Fitting a nanobody to a loop and helix surface of a DinB family protein

A surface that mixes hydrocarbon, charged side chains and exposed backbone poses a chemical problem: a binder must cover the greasy parts without stranding the polar ones. This site on a bacterial DinB family protein offered all three, across a loop and its neighboring helices. Every structure and binding effect described here was computed, so however believable, each remains a prediction.

The target: MVQRPPEVWMRGAIPGYPALLQPVVHSLLQSLEEVQRHIASVDPERLWARPHGAASAGYHVGHAAGSLDRLLTYARGEQLSAAQFAALKQEGEPDMAPDAAIRLADEFARAIERGLAQVSETSEWTLGEPRAVGRAQLPSTVLGLLFHAAEHTQRHMGQMVITLKIVG

The starting nanobody, numbered sequentially along its chain: QVQLQESGGGLVQAGGSLRLSCAASGSLDDFKYLGWYRQAPGKEREQVAGILLRTVPFYADSVKGRFTISRDNDTVYLQMNSLKPEDTAVYYCAASLYFGTSGGDGYHYWGQGTQVTVSS

Predicted complex (target, then binder):
Amino acid sequence: MVQRPPEVWMRGAIPGYPALLQPVVHSLLQSLEEVQRHIASVDPERLWARPHGAASAGYHVGHAAGSLDRLLTYARGEQLSAAQFAALKQEGEPDMAPDAAIRLADEFARAIERGLAQVSETSEWTLGEPRAVGRAQLPSTVLGLLFHAAEHTQRHMGQMVITLKIVG
Amino acid sequence: QVQLQESGGGLVQAGGSLRLSCAASGSLDDFKYLGWYRQAPGKEREQVAGILLRTVPFYADSVKGRFTISRDNDTVYLQMNSLKPEDTAVYYCAASLYFGTSGGDGYHYWGQGTQVTVSS
């Protein structure tokens, strides 16, 4: 039996990424492993249960995937499309099919893969470039958005884990 | 339990091309890393190219722009163009269930290798 490795940040550099982007990559990969470990056997009732009206585990995972897509769009210097605004409005709708957790985990994995691809194409020299967020044009940077995309995702993974324990 | 088998190696003149294939005996869908390493005589094994998850390729600086890694189902390919004598090595296919830099410990599955020889 192969012993489970430590958290991703303790496993050294991930090939294909510059040093300044390693924390972003480590966090995204850690989030992926947490979804895969914690969601795989969750039935739809537990997945979508709302303890005391708080958000469900399913909502946390789906929202993290959608938010990652939107934050990475801003990191590219782009505005959100009408389709992305529509998707946000529909985000987190419960899916009671028996395979809902598997499909949600796969959807999350694909969002992580797209994020990793974008980060691999991001030059260290651009990390300080200004970026505007949302219709209000709030100021940020390439690095600020990439970091927030990773930490926001991981913050929702922590909320997913505790929600599953509470409804358990 | 996955077995990996390389093919496509051989002798080629500098500037030429070869395409390596790595066939897997089972599904590669659970692997976090798929890739190619090489080892020249008297040198340490080094990473050449890989795919993170299913779709994110990366390359060693020495092969960027010349080599292309790809995957089709349970086969991994390495297209090697503009070959140089320095590319001469045994090329190994590798797969890992975990992210990280551990080569050859308990996390990687290895093929037996295929020889690539580039003559001047």

Each variant was compared with its parent, the best design up to that point.

The first variant combined F58Y in CDR2 with Y98G in CDR3. The binder's Phe58 had rested on the target's Pro15 and Gly16, and its Tyr98 on Pro5. The pair ranked far worse. No reliable pose emerged, leaving the added hydroxyl and the deleted ring both suspect.

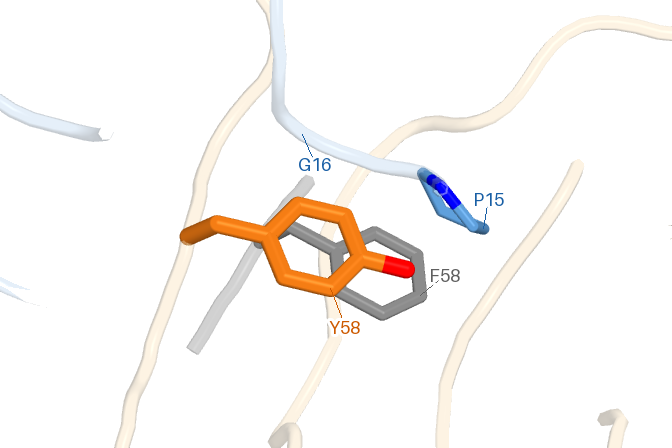
F58Y beside target Pro15 and Gly16, with the old side chain gray, the new one orange and target residues blue. Only one of the repeated predictions is pictured each time, with dashes for its possible hydrogen bonds; some don't hold up in repeat predictions, and the text doesn't count them.

L53N and F99L altered two helix contacts: binder Leu53 against target Leu32 and Glu113, and binder Phe99 against Leu29 and Glu33. Predicted binding was much weaker. The complex could not be modelled with confidence; perhaps a polar amide and a smaller side chain covered the target's leucines poorly.

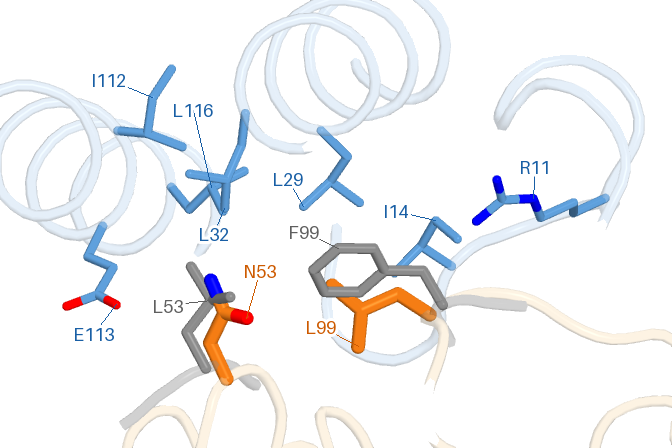
F99L and L53N near target Leu29, Leu32 and Glu113.

Next came R54K and T101W. Binder Arg54 had grazed target Glu113, while Thr101 lay on Ala13 and hydrogen-bonded to Arg11, backbone to backbone. This variant ranked worse. Lys54 found no stable partner, Trp101 only brushed Arg11, and binder Leu52 left target Ile14. The bulky indole may have disrupted the backbone pairing.

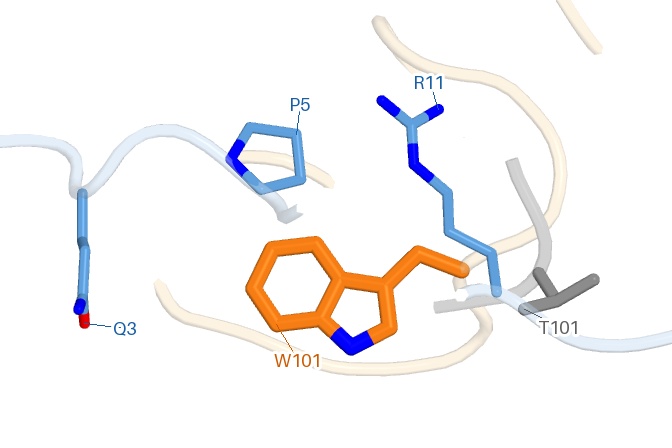
T101W near target Pro5 and Arg11, with the old binder superimposed on the new pose.

Y107F removed the hydroxyl from a CDR3 tyrosine that touched target Val2 and hydrogen-bonded to the backbone of Gln3. The ranking was essentially unchanged. Phe107 made no lasting contact, suggesting that this hold on the target's N-terminus mattered little. The starting design remained the parent.

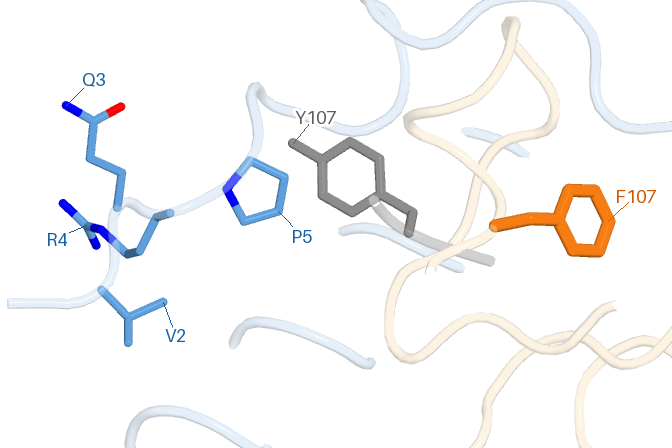
Y107F beside target Val2 and Gln3.

F58N replaced the binder's ring over target Pro15 and Gly16 with a small amide. It was predicted to bind more tightly and became the parent. Asn58 kept Gly16, while binder Leu52 gained target Leu29 and Tyr98 gained Arg11. A shorter side chain may have let the nanobody settle closer against the loop.

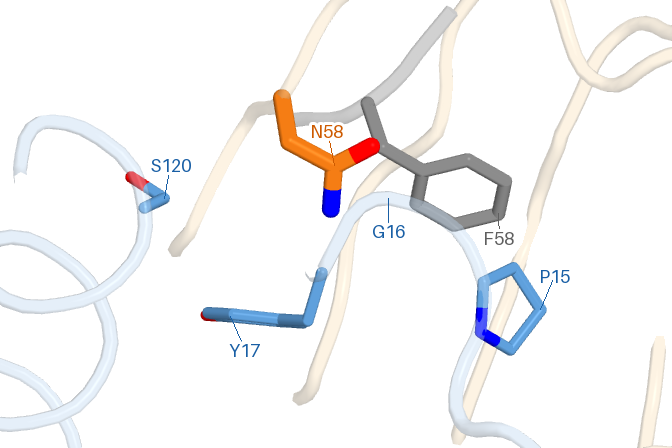
F58N beside target Pro15 and Gly16.

Y33Q and V56I followed. The binder's CDR1 Tyr33 had leaned on target Pro15, and Val56 on Glu113, Leu116 and Ala117. Together they ranked better and were carried forward. Gln33 merely skimmed Ile14 and Pro15, Ile56 kept the valine's partners, and Asn58 reached Pro15, although binder Leu52, Leu53 and Thr55 each lost a contact. Isoleucine's extra carbon may have covered the helix better, but neither mutation was tested alone.

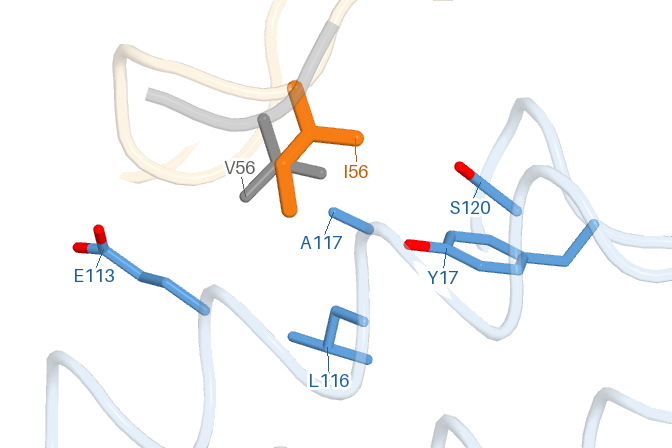
V56I against target Glu113, Leu116 and Ala117.

Y98A and G100D changed binder Tyr98, then resting on target Pro5, and Gly100, which lightly touched Arg11, Ala13 and Ile14. The ranking fell sharply. With no trustworthy pose, the cause was uncertain: a lost ring, a carboxylate crowded against the loop, or both.

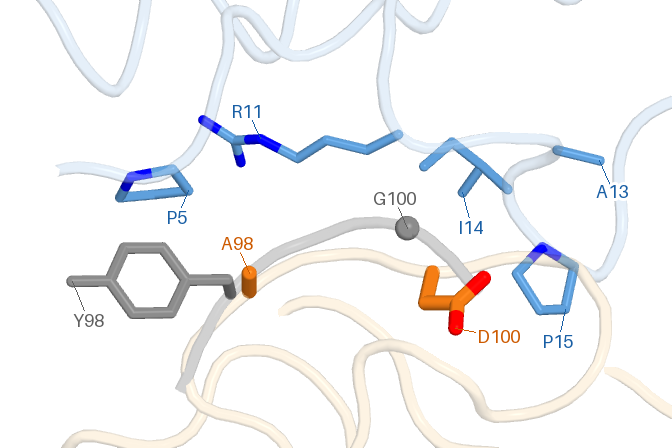
Y98A and G100D near target Pro5, Arg11 and Ile14, with the variant superimposed on the earlier design's pose.

F99Y added a hydroxyl to the binder's ring on target Leu29 and Glu33, and G104D put a charge where there had been no regular contact. The result was weaker predicted binding. Tyr99 kept both partners, added Leu32 and hydrogen-bonded to Arg11 through its backbone; Asp104 stayed clear of the target. Binder Thr101 lost a hydrogen bond to the backbone of Ala13, but the contacts offered no clear explanation.

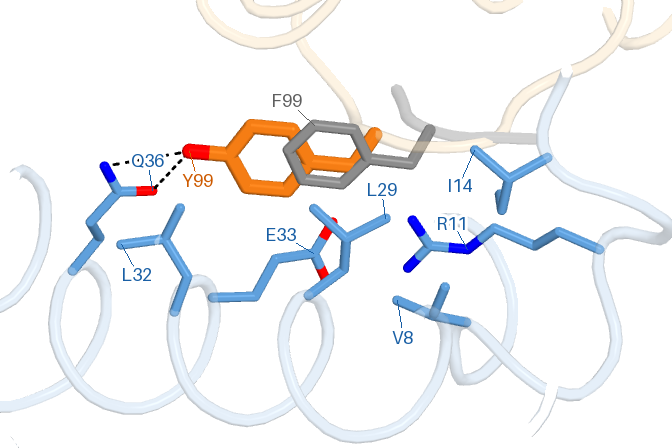
F99Y among target Arg11, Leu29, Leu32 and Glu33.

L52H changed the binder leucine lying on target Ile14 and Tyr17, while F99L again replaced the ring on Leu29 and Glu33. This pair ranked far worse. His52 hydrogen-bonded to Tyr17 but gave up Ile14, and Leu99 kept Leu29 but not Glu33. Despite a new backbone bond from Leu99 to target Arg11, Thr101's pairing with that residue disappeared. New polar contacts apparently could not repay the lost packing.

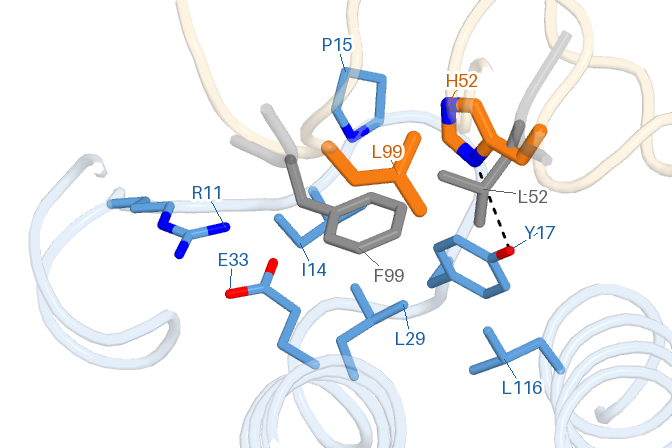
F99L and L52H near target Ile14, Tyr17, Leu29 and Glu33.

G100A and Y107D involved two lightly engaged binder residues, Gly100 beside target Arg11, Ala13 and Ile14, and Tyr107 beside the N-terminus. The variant was predicted to bind much more weakly. Asp107 made no persistent contact. Ala100 pressed on Arg11 and Ile14, while Thr101 lost its hydrogen bonds to the loop and Leu52 lost Ile14. Even a methyl may have wedged the backbones apart, though the aspartate could have contributed.

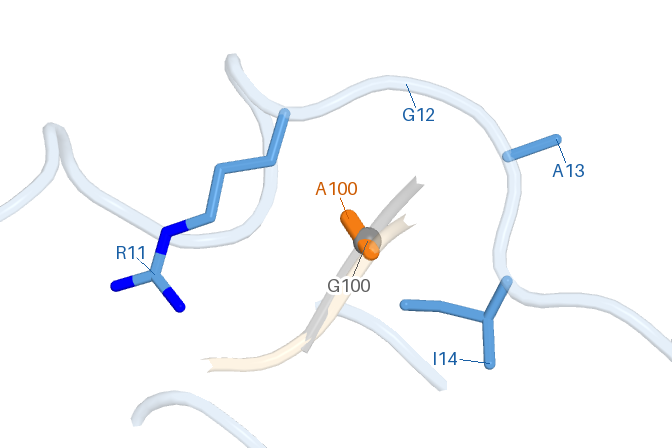
G100A beside target Arg11, Ala13 and Ile14.

L52I moved the branch in the binder side chain on target Ile14 and Tyr17, and N58Y restored a ring over Pro15 and Gly16. They ranked below the parent. Ile52 only grazed the loop, and Tyr58 held Pro15 alone. Shape seemed to matter here as well as hydrophobicity.

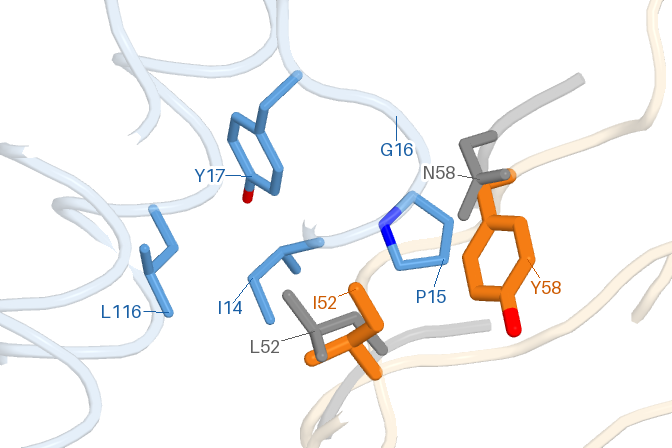
L52I and N58Y along target Ile14, Pro15, Gly16 and Tyr17.

T55S and P57T lay in CDR2, where Thr55 just reached target Glu113 and Pro57 had no consistent partner. Predicted binding tightened, and this variant became the parent. Neither new residue held the target, but binder Tyr98 and Ser102 now packed against Arg11. The benefit was presumably indirect, perhaps through an easier CDR2 conformation.

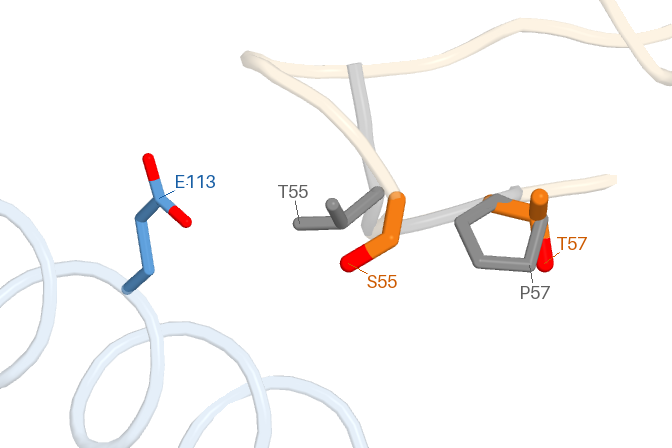
T55S and P57T near target Glu113.

N58Q and S102T each added a carbon. Binder Asn58 had covered target Pro15 and Gly16, and Ser102 had packed on Arg11 and paired with its backbone. The variant ranked far worse. Thr102 preserved those interactions, and Gln58 kept Gly16 and hydrogen-bonded to Pro15's backbone, but Leu52 lost Ile14 and Tyr98 lost Arg11. The longer amide may have shifted the binder, although the threonine could not be ruled out.

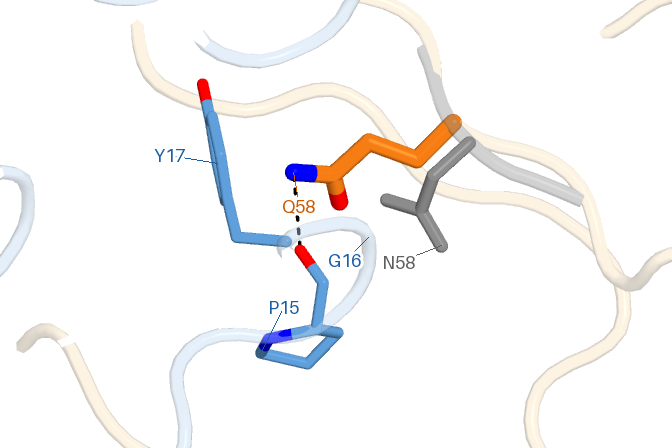
N58Q beside target Pro15, Gly16 and Tyr17.

L53P, on its own, replaced the binder leucine on target Leu32 and Glu113. Predicted binding weakened greatly. No dependable pose was found; proline shortens the side chain and constrains the backbone, and either effect could have hurt.

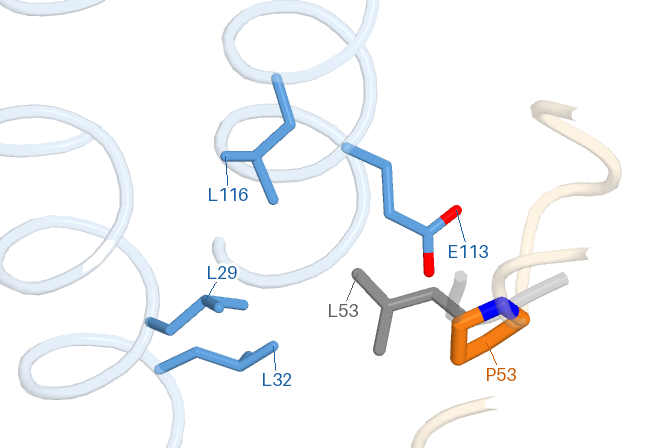
L53P near target Leu32 and Glu113, with the variant superimposed on the earlier design's pose.

L53T changed that same leucine, alongside I56P at the binder's contact with target Glu113, Leu116 and Ala117. This combination ranked far below the parent. Thr53 no longer held the target, Pro56 retained only Glu113, and Leu52 slipped off Ile14. Both replacements were probably too short to cover the helices.

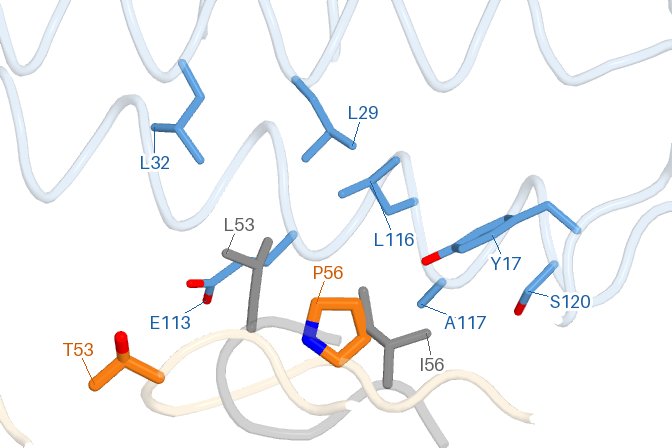
I56P and L53T facing target Leu32, Glu113, Leu116 and Ala117.

L53K put an amine on the binder side chain touching target Leu32 and Glu113. It ranked far worse. No credible pose formed, despite the nearby glutamate. Taken with the other replacements, this suggested a need for leucine's nonpolar bulk.

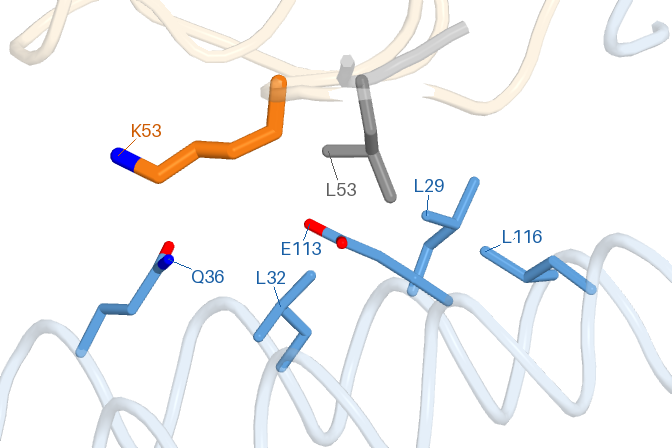
L53K near target Leu32, Gln36 and Glu113.

Y98E exchanged the binder's ring on target Pro5 and Arg11 for a carboxylate. The variant was predicted to bind more weakly. Glu98 kept Pro5 and formed a salt bridge with Arg11, but sat near the like charge of target Glu33, and binder Lys32 lost its hydrogen bond to Gln36. Repulsion and the missing ring plausibly outweighed the ion pair.

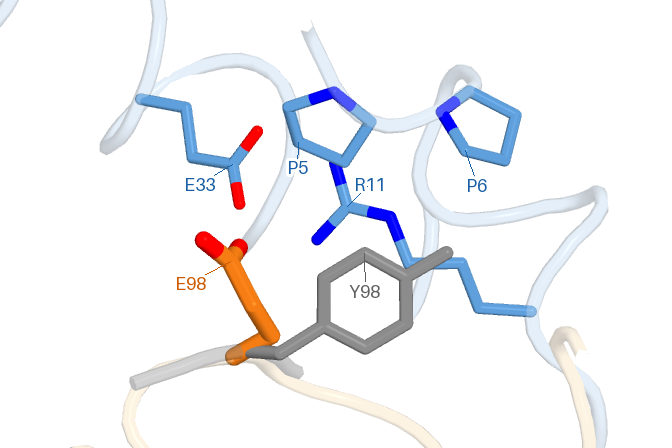
Y98E among target Pro5, Arg11 and Glu33.

The best design overall carried Y33Q, T55S, V56I, P57T and F58N. It ranked far better than the start, with a confidently predicted interface.

Its sequence: QVQLQESGGGLVQAGGSLRLSCAASGSLDDFKQLGWYRQAPGKEREQVAGILLRSITNYADSVKGRFTISRDNDTVYLQMNSLKPEDTAVYYCAASLYFGTSGGDGYHYWGQGTQVTVSS

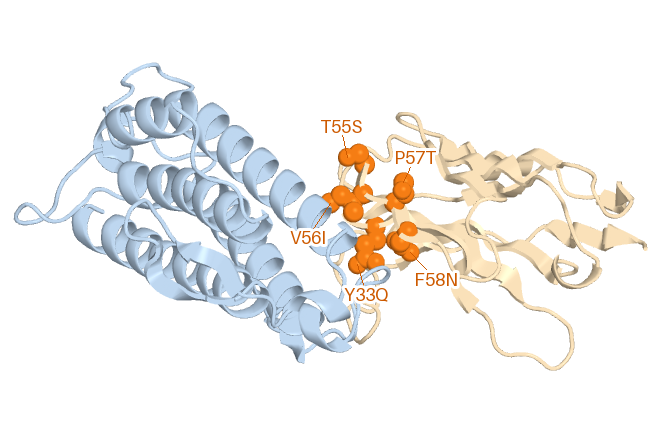
The final complex, with the target pale blue, the binder pale orange and side chains differing from the start as orange spheres.

The predictions favored nonpolar side chains of particular shapes on this target: binder Leu52 on Ile14 and Tyr17, Leu53 on Leu32 and Glu113, Ile56 on Leu116 and Ala117, and Phe99 on Leu29 and Glu33. Along the target's loop, they favored a compact Asn58 over Pro15 and Gly16, an aromatic Tyr98 on Pro5 and Arg11, and Gly100 followed by Thr101 and Ser102, whose backbones paired with Arg11. Binder Lys32 on target Gln36 and framework Gln47 on Pro15 completed the interface, though neither was varied.

The clearest things to avoid, tested singly, were proline or lysine at binder position 53 and glutamate at 98. Paired mutations also argued, less directly, against enlarging residues 58, 100 or 101. An added hydrogen bond or salt bridge was no guarantee of tighter predicted binding; the higher-ranking designs kept both the hydrophobic packing and the close fit to the target's loop.